# Mutating a minibinder against RecX

The target is regulatory protein RecX from unclassified Bacillota: MPRVVPDDVAAAKAAALRLLAVRARTAQELERRLVRRGFSPAVAAEVLAWCQSLGYVNDELFAEDWIRNRTGSRPSGRRRIEHELREKGIHPELARRKLDELLSDEDEQARCLELARQQYARLSRLPPEVRWRRLSGFLLRRGFSPEAVHRALAQVDSGYESH

The starting design is a 72-residue minibinder: MRDARAREFVERIAERLYKEAKENGLTVEDAVRYFIEEYPEDDDDGGFNPRRFAILIHLFLFSMEERESRAD

Backbone model:
Amino acid sequence: MPRVVPDDVAAAKAAALRLLAVRARTAQELERRLVRRGFSPAVAAEVLAWCQSLGYVNDELFAEDWIRNRTGSRPSGRRRIEHELREKGIHPELARRKLDELLSDEDEQARCLELARQQYARLSRLPPEVRWRRLSGFLLRRGFSPEAVHRALAQVDSGYESH
Amino acid sequence: MRDARAREFVERIAERLYKEAKENGLTVEDAVRYFIEEYPEDDDDGGFNPRRFAILIHLFLFSMEERESRAD
């Protein structure tokens, strides 16, 4: 493999474009990958700014797409999506703002209920207290709030709250 | 891109933009910016993403510039 010249801005730009051609990336990921390829931190920062100026890197759009992709047929709860965005290098304040904008409490409750109904059918052969324990654990692990989980359990099984 | 037709389409656009840039004294970057402006990013209703398409064109234009600088 040819060795990179750490301060070769043109080579770093080409490397960035090749990385972005595969998929969208956050500012943190792109910068880290350029440094790992052997480019200097200064060149990586310069090329990142260049990509941002062209709209090729945009953490706000990345977060928006990520949230939309996680609220489909097998949804994740807000807490899990927020954790995932942080792992991708999205600033926590930006992640919270986009989640508040795109995922209302009512949307989260509705998605939690839908997933609970799907899973409840698969657990119907179990004793009630086992069902509720496994279902609540599953929904919490998917990142739904305790309040959303509680409401979903109450709606899925009318006997839930009587215990 | 995996589709041979899609690759050829990107290459034709890139070659046209390269010629236009050189004829008008524009940089490759300026040509890409004008391309993005001509195809403004609309909603995702059709799946067309002008930014991703521009990245592929820009990458191809970069390779064209490198080949010309080595030809001398």

The site is mostly helical. Target Leu17, Leu20, Ala21, Trp50, Leu54 and Tyr56 offer hydrophobic surface, with positively charged target Lys13 and Arg18 alongside. The binder meets it with helices 2 and 3. All structures and outcomes here are computed predictions, untested by experiment.

Each design is made from the best one so far, called the template. Target residues are marked as such; all others belong to the binder.

## Glu29Lys/Arg33His

Does Glu29Lys/Arg33His make the binder stickier? No, it is predicted to be far less sticky. On helix 2 of the template, Glu29 hydrogen-bonds to target Trp50, while Arg33 bonds to target Ser53 and rests against target Leu54. The variant cannot be placed reliably. Lysine cannot accept a hydrogen bond and histidine lacks arginine's reach, so either could be responsible.

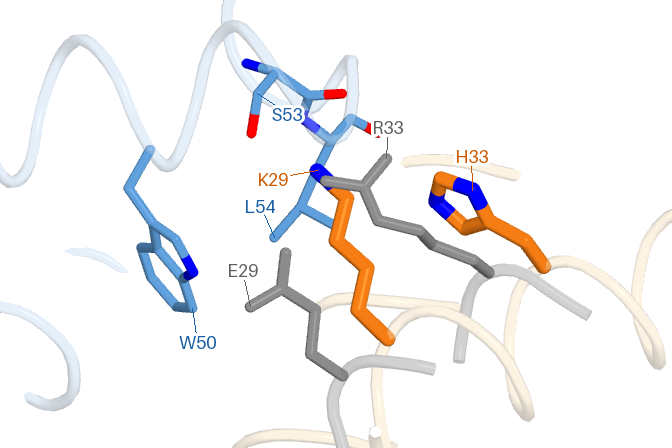
Glu29Lys/Arg33His is laid onto the earlier pose, with old side chains gray, new ones orange, and target Trp50, Ser53 and Leu54 blue. Here and below, any dashes link polar atoms that lie close in one sampled model; some don't hold up in repeat predictions, and the text doesn't count them.

## Asp3Glu/Glu41Leu

Would one expect Asp3Glu/Glu41Leu to bind less well than the template? No, better binding is expected, and this becomes the template. Neither position 3 in helix 1 nor loop position 41 touches the target consistently, before or after, so the contacts do not explain the gain.

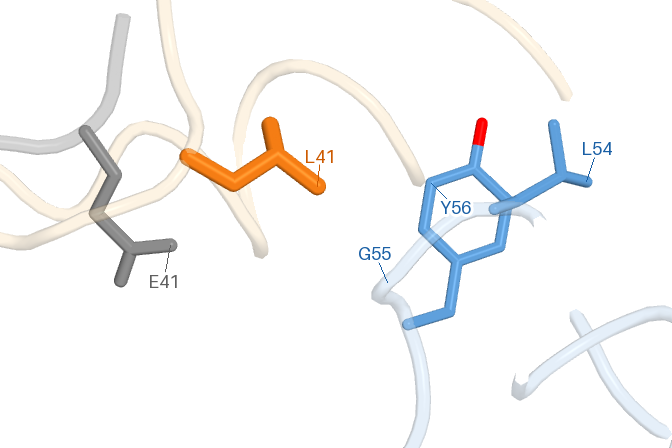
Glu41Leu is shown with target Leu54, Gly55 and Tyr56, the old binder laid onto the new pose.

## Arg51Asn/Ala54Gly/Phe62Gln

What happens to affinity with Arg51Asn/Ala54Gly/Phe62Gln? Predicted affinity falls sharply. In the template, Arg51 lies against target Gly55 and Tyr56, Ala54 grazes that tyrosine, and Phe62 covers target Lys13, Ala14, Leu17 and Trp50. The variant has no dependable placement. All three mutations remove bulk from helix 3, and glycine may also loosen it.

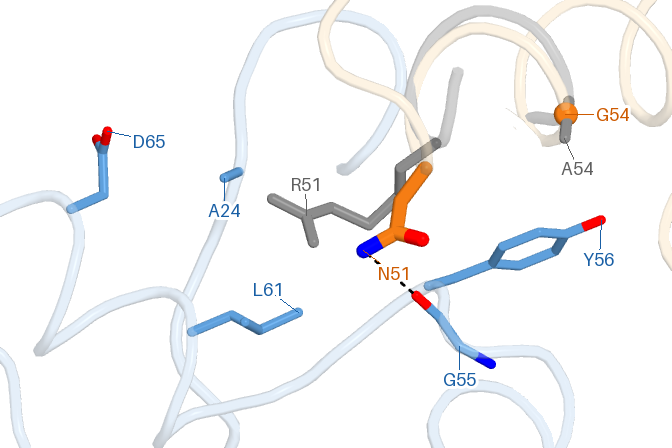
Arg51Asn and Ala54Gly appear with target Ala24, Gly55 and Tyr56.

## Ile13Val/Tyr34Arg/Leu59Ile

Is Ile13Val/Tyr34Arg/Leu59Ile a gain, a loss or neutral for binding? It is a predicted gain, and all three mutations carry forward. Positions 13 and 34 make no lasting target contact. On helix 3, Leu59 meets target Leu17 and Arg18, whereas Ile59 meets only the leucine. Isoleucine's shape may suit this patch, but the other mutations could contribute through the fold.

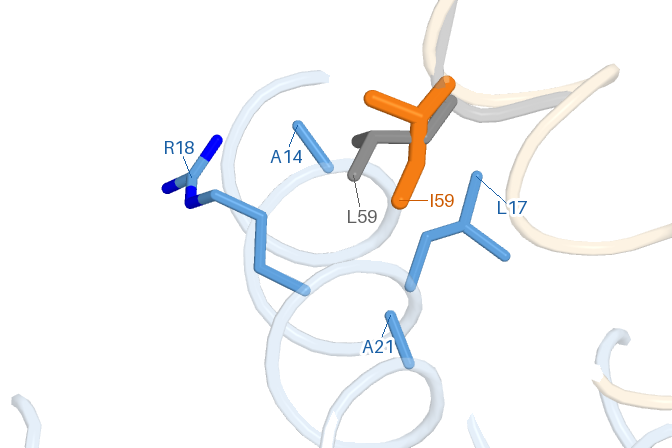
Leu59Ile appears with target Leu17 and Arg18.

## Val32Ile/Phe62Asn

Does Val32Ile/Phe62Asn damage binding? It doesn't; modelled binding improves, and this becomes the template. Val32 skims target Leu54 and Tyr56, and Ile32 only the latter. Asn62 gives up phenylalanine's broad contact and merely brushes target Leu17. The contacts leave the gain unexplained, though the aromatic ring appears dispensable here.

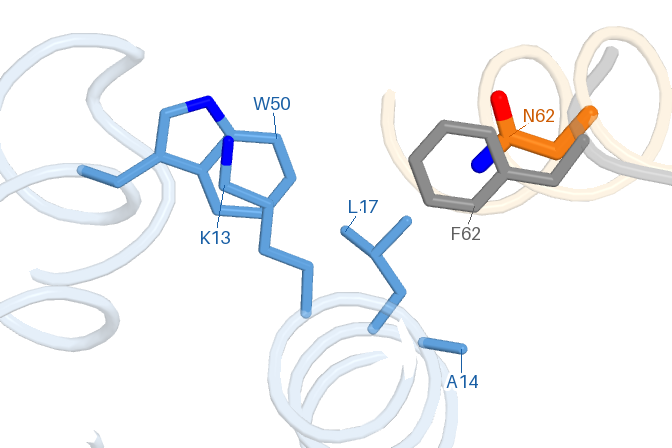
Phe62Asn appears with target Lys13, Ala14, Leu17 and Trp50.

## Glu29Arg/Leu41Gln

Does Glu29Arg/Leu41Gln compromise binding? Yes, severely, according to the prediction. In the template, Glu29 rests on and hydrogen-bonds to target Trp50, and Leu41 now lies against target Gly55 and Tyr56. The variant finds no convincing position. Arginine cannot accept tryptophan's hydrogen bond and may be repelled by target Lys13, although losing the leucine could also matter.

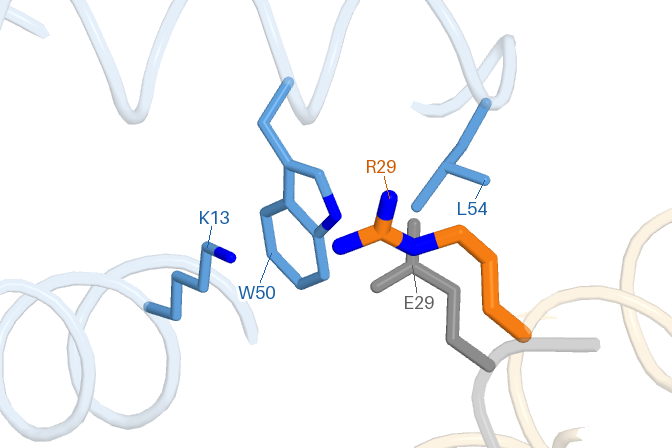
Glu29Arg appears with target Lys13, Trp50 and Leu54.

## Phe48Leu/Arg51Ile

Does Phe48Leu/Arg51Ile make the binder stickier? No, it is predicted to be about equally sticky, so the template stays. Arg51 hydrogen-bonds to the backbone of target Leu20 and contacts target Ala24 and Tyr56; Ile51 keeps only the tyrosine. Unlike Phe48, loop residue Leu48 settles against target Ala24 and Asp65, and His58 adds packing against target Tyr56. These gains may offset the losses.

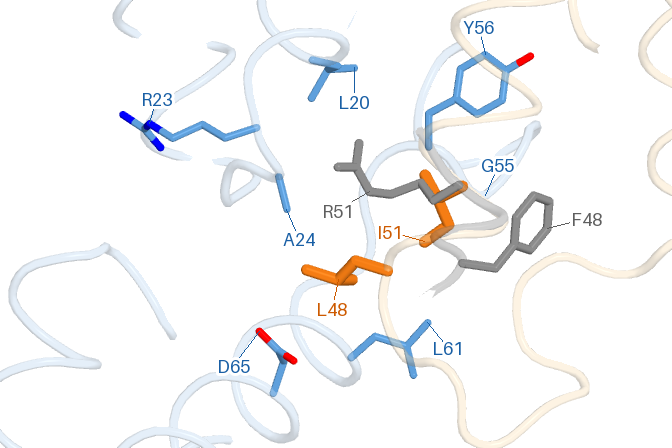
Phe48Leu/Arg51Ile appears with target Leu20, Ala24, Tyr56 and Asp65.

## Arg33Ser/Arg52Trp

Would one anticipate weaker binding from Arg33Ser/Arg52Trp? Yes, weaker binding is predicted. Ser33 loses the hydrogen bond to target Ser53 and hardly reaches target Leu54. On helix 3, Trp52 keeps arginine's bond to the backbone of target Ala21 and adds packing there. Glu29 gains a salt bridge to target Lys13, and His58 packs against target Tyr56. Since the losses center on position 33, serine is the likelier cause.

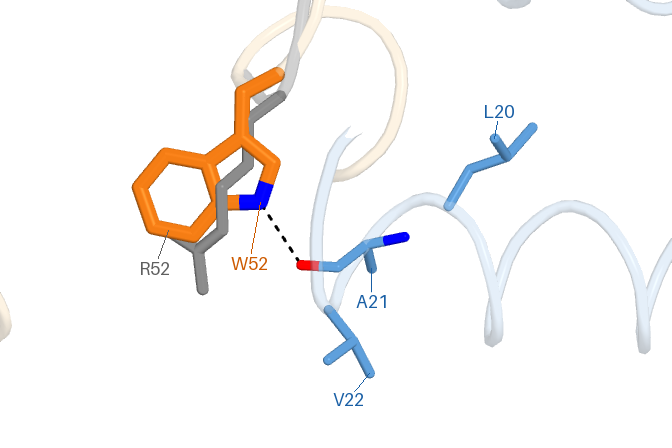
Arg52Trp appears with target Leu20, Ala21 and Val22.

## Arg51Trp/Ile55Trp

How does affinity respond to Arg51Trp/Ile55Trp? Computed affinity drops steeply. Ile55 sits at the heart of the interface, among target Leu17, Leu20, Ala21 and Tyr56. Tryptophan may be too large there, and replacing Arg51 puts its bond to the target backbone at risk. The variant's placement is too uncertain to tell.

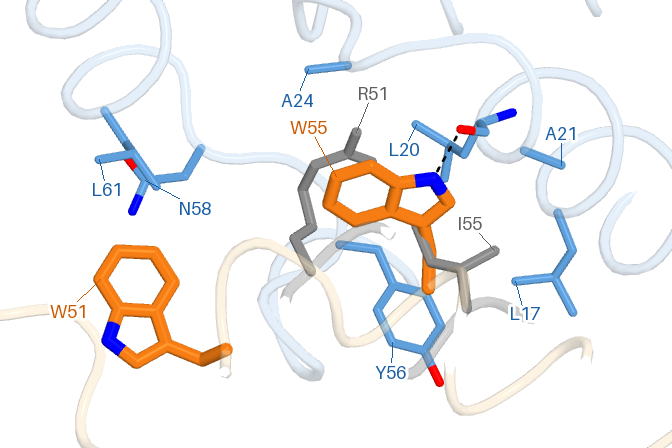
Arg51Trp/Ile55Trp appears with target Leu17, Leu20, Ala21 and Tyr56.

## Leu56Ile/Ile59Leu

Does Leu56Ile/Ile59Leu count as a gain, a loss or neutral? It is a predicted loss. Position 56 only grazes target Ala21 with either side chain. Leu59 regains contact with target Arg18, while Glu29 loses its packing against target Trp50. This again suggests a preference for isoleucine at 59, though neither comparison isolates it.

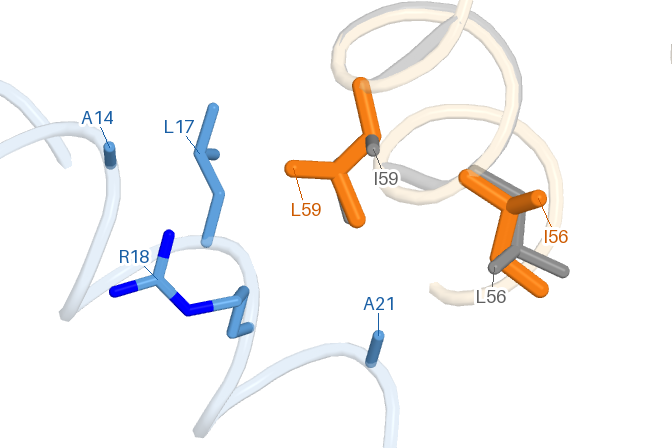
Leu56Ile/Ile59Leu appears with target Leu17, Arg18 and Ala21.

## Asp42Trp/Ile59Val

Is binding damaged by Asp42Trp/Ile59Val? It is; predicted binding suffers. In the loop, Trp42 lies against target Leu61, which Asp42 scarcely reaches. Val59 still meets target Leu17, as isoleucine does. The contacts offer no clear explanation, and added contact evidently does not guarantee a better design.

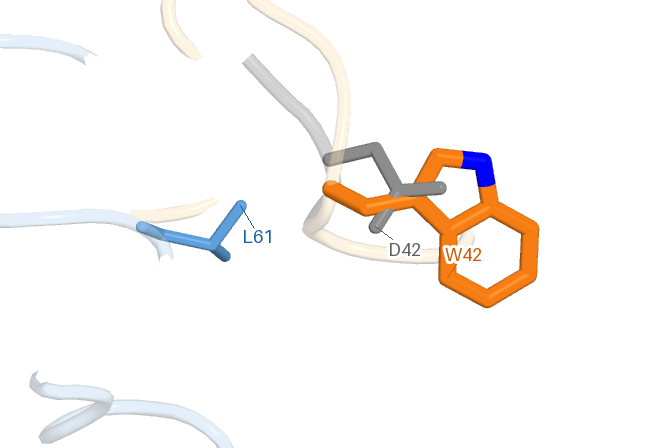
Asp42Trp appears with target Leu61.

## Ile36Thr/Arg52Asp

Does Ile36Thr/Arg52Asp compromise binding relative to the template? Yes, modelled binding weakens. Ile36 on helix 2 leans on target Tyr56, but the smaller, more polar threonine only brushes target Leu54. Asp52 loses the backbone bond to target Ala21, presumably because a carboxylate cannot donate to a carbonyl. New packing between Asp42 and target Leu61 apparently fails to compensate.

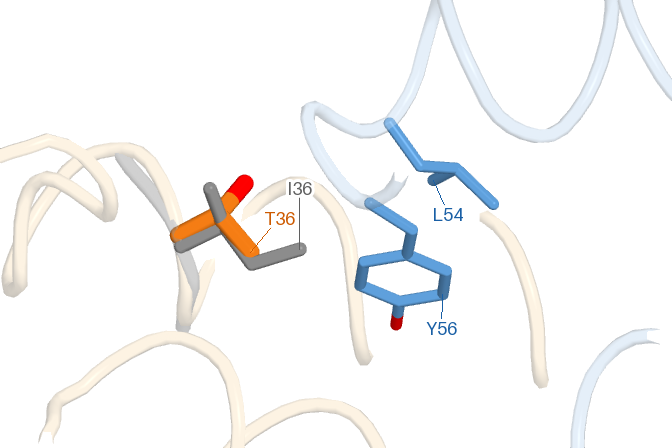
Ile36Thr appears with target Leu54 and Tyr56.

## Ile32Pro/Arg33Asn

Is the binder stickier with Ile32Pro/Arg33Asn? No, it is predicted to be much less sticky. Pro32 still skims target Tyr56, but proline may distort helix 2. Asn33 loses the bond to target Ser53 and most contact with target Leu54. Leu41 also comes off target Gly55 and Tyr56, although Arg51 picks up that glycine.

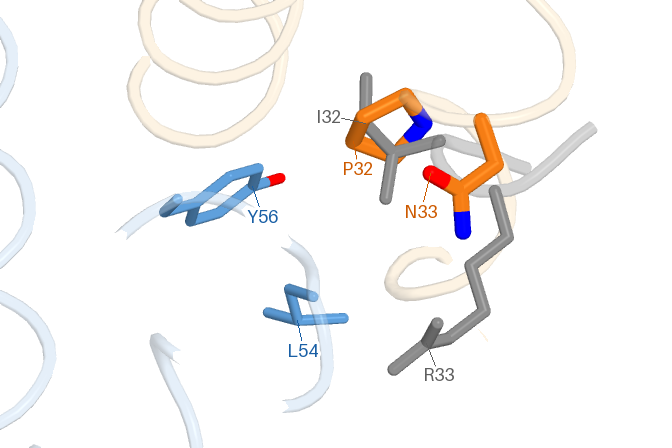
Ile32Pro/Arg33Asn is shown with target Leu54 and Tyr56, the old binder laid onto the new pose.

## Leu41Asn/Leu56Val

Should one expect Leu41Asn/Leu56Val to bind less well? No, comparable binding is expected, and the template stays. Asn41 trades packing against target Gly55 and Tyr56 for a light touch on target Leu61, and Val56 loses a faint contact with target Ala21. Ile36 gains target Leu54, while Arg51 leaves target Tyr56 and Arg52 loses its backbone bond. These losses seem tolerable in this combination.

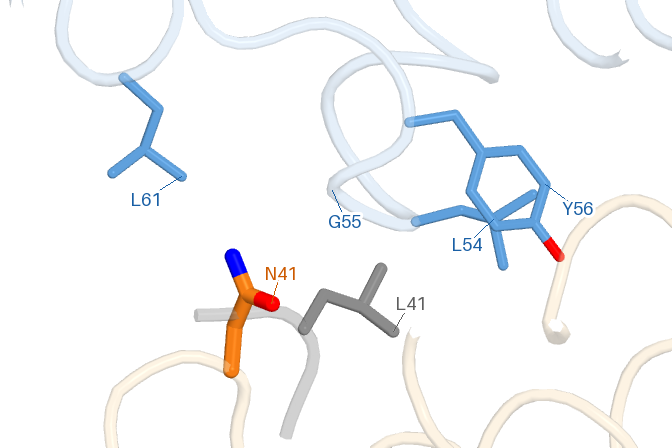
Leu41Asn appears with target Gly55, Tyr56 and Leu61.

## Leu41Phe/Arg51Asn/Ile59Phe

What happens to affinity when Leu41Phe/Arg51Asn/Ile59Phe is introduced? Predicted affinity falls a long way. Phe41 has no stable target contact, and Asn51 loses the bond to target Leu20, only grazing target Gly55 and Leu61. Phe59 spans target Leu17 and Arg18, and its neighbors Leu56 and His58 gain packing. However, Glu29 shifts its packing from target Trp50 to target Leu54, and Arg33 loses its hold. Extra bulk on helix 3 may lever helix 2 out of position.

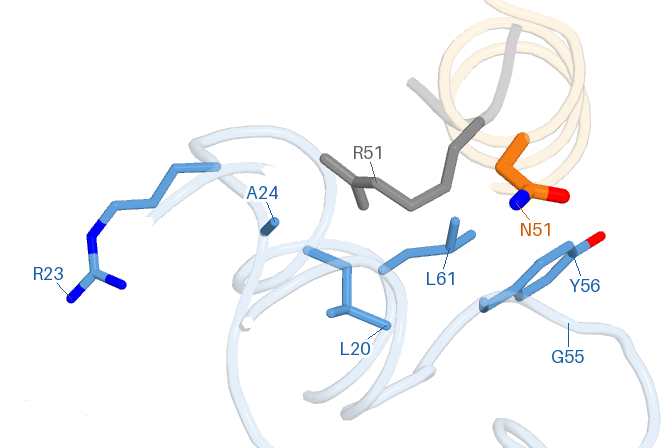
Arg51Asn appears with target Leu20, Gly55, Tyr56 and Leu61.

## Glu29Asp/Arg51Glu

Is Glu29Asp/Arg51Glu a gain, a loss or neutral? It is a large predicted loss. Asp29 keeps the negative charge but loses the hydrogen bond to target Trp50, probably because it is shorter. Glu51 retains only target Tyr56, just as the tolerated Ile51 does. That points toward reach at 29 or reversed charge at 51, without separating them.

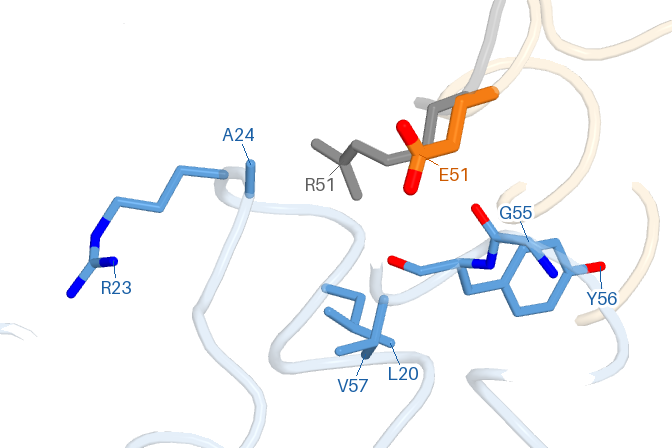
Arg51Glu appears with target Leu20, Arg23, Ala24 and Tyr56.

## Arg33Tyr/Asp43Asn/His58Tyr

Does Arg33Tyr/Asp43Asn/His58Tyr harm binding? It does; computed binding suffers greatly. In the template, His58 on helix 3 nestles against target Leu17 and Trp50 and hydrogen-bonds to target Tyr56, while loop residue Asp43 makes no regular contact. No trustworthy arrangement emerges for the variant. Tyrosine may crowd position 58, or fail to replace the bond from Arg33 to target Ser53.

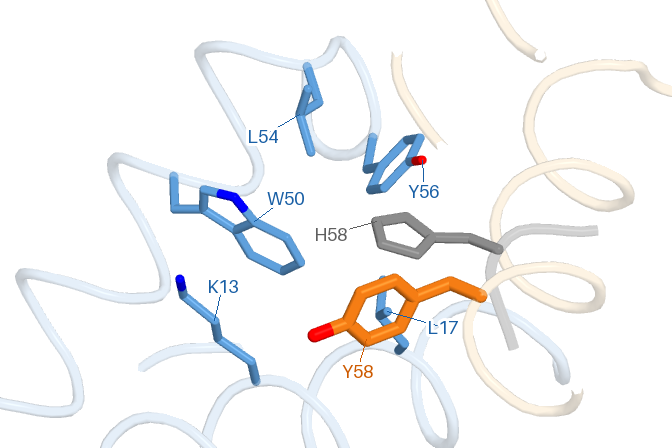
His58Tyr appears with target Leu17, Trp50 and Tyr56.

## Ile36His/Arg52Ile/Ile59Phe

Is binding compromised by Ile36His/Arg52Ile/Ile59Phe? Yes, it is predicted to be far weaker. His36 adds a hydrogen bond to target Tyr56, Ile52 swaps its bond to target Ala21 for packing, and Phe59 extends to target Arg18. Leu56 and His58 again gain packing, but Glu29 releases target Trp50 and Arg33 loses its bond to target Ser53. Both Phe59 designs disturb helix 2 contacts, which suggests a shared cause without proving it.

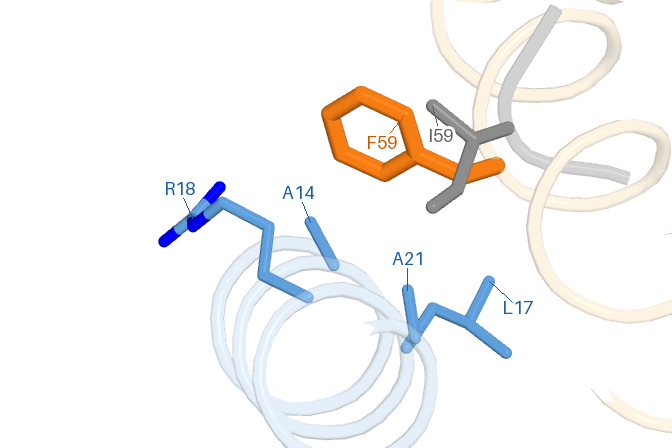
Ile59Phe appears with target Leu17 and Arg18.

## The final design

The best design is the template established by Val32Ile/Phe62Asn: MREARAREFVERVAERLYKEAKENGLTVEDAIRRFIEEYPLDDDDGGFNPRRFAILIHIFLNSMEERESRAD

It carries Asp3Glu/Ile13Val/Val32Ile/Tyr34Arg/Glu41Leu/Leu59Ile/Phe62Asn and is predicted to bind far better than the start, with a confidently modelled interface.

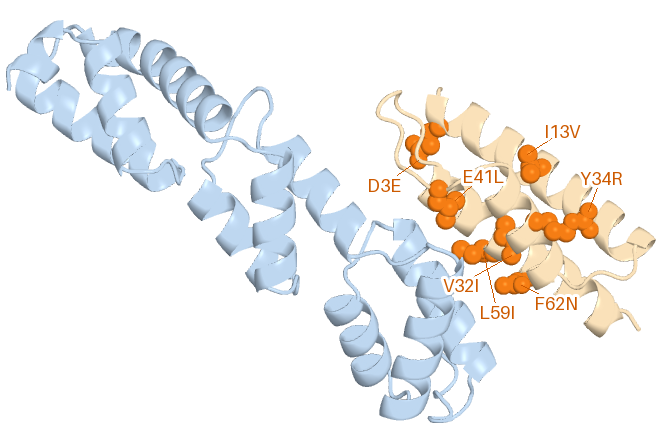
The final complex shows the target in pale blue and the binder in pale orange, with side chains that differ from the start as orange spheres.

## What RecX wants from a binder

Every design combines mutations, so preferences at single positions are inferences.

On helix 3, the predictions favor moderately sized side chains: Ile55 in the central hydrophobic patch, Ile59 against target Leu17, and His58 bonding to target Tyr56. On helix 2, they favor long polar side chains, with Glu29 reaching target Trp50 and Arg33 reaching target Ser53, plus hydrophobic Ile36 against target Tyr56.

Arg51 and Arg52 donate hydrogen bonds to the target backbone and Leu41 adds packing, although each of these interactions can be lost in some combination at little predicted cost. Position 62 needs no aromatic ring.

The predictions disfavor positive charge at 29, shorter side chains at 29 or 33, acids at 51 or 52, proline at 32, and larger aromatics at 55, 58 or 59. Overall, they favor keeping both helices seated over adding contacts to one at the other's expense.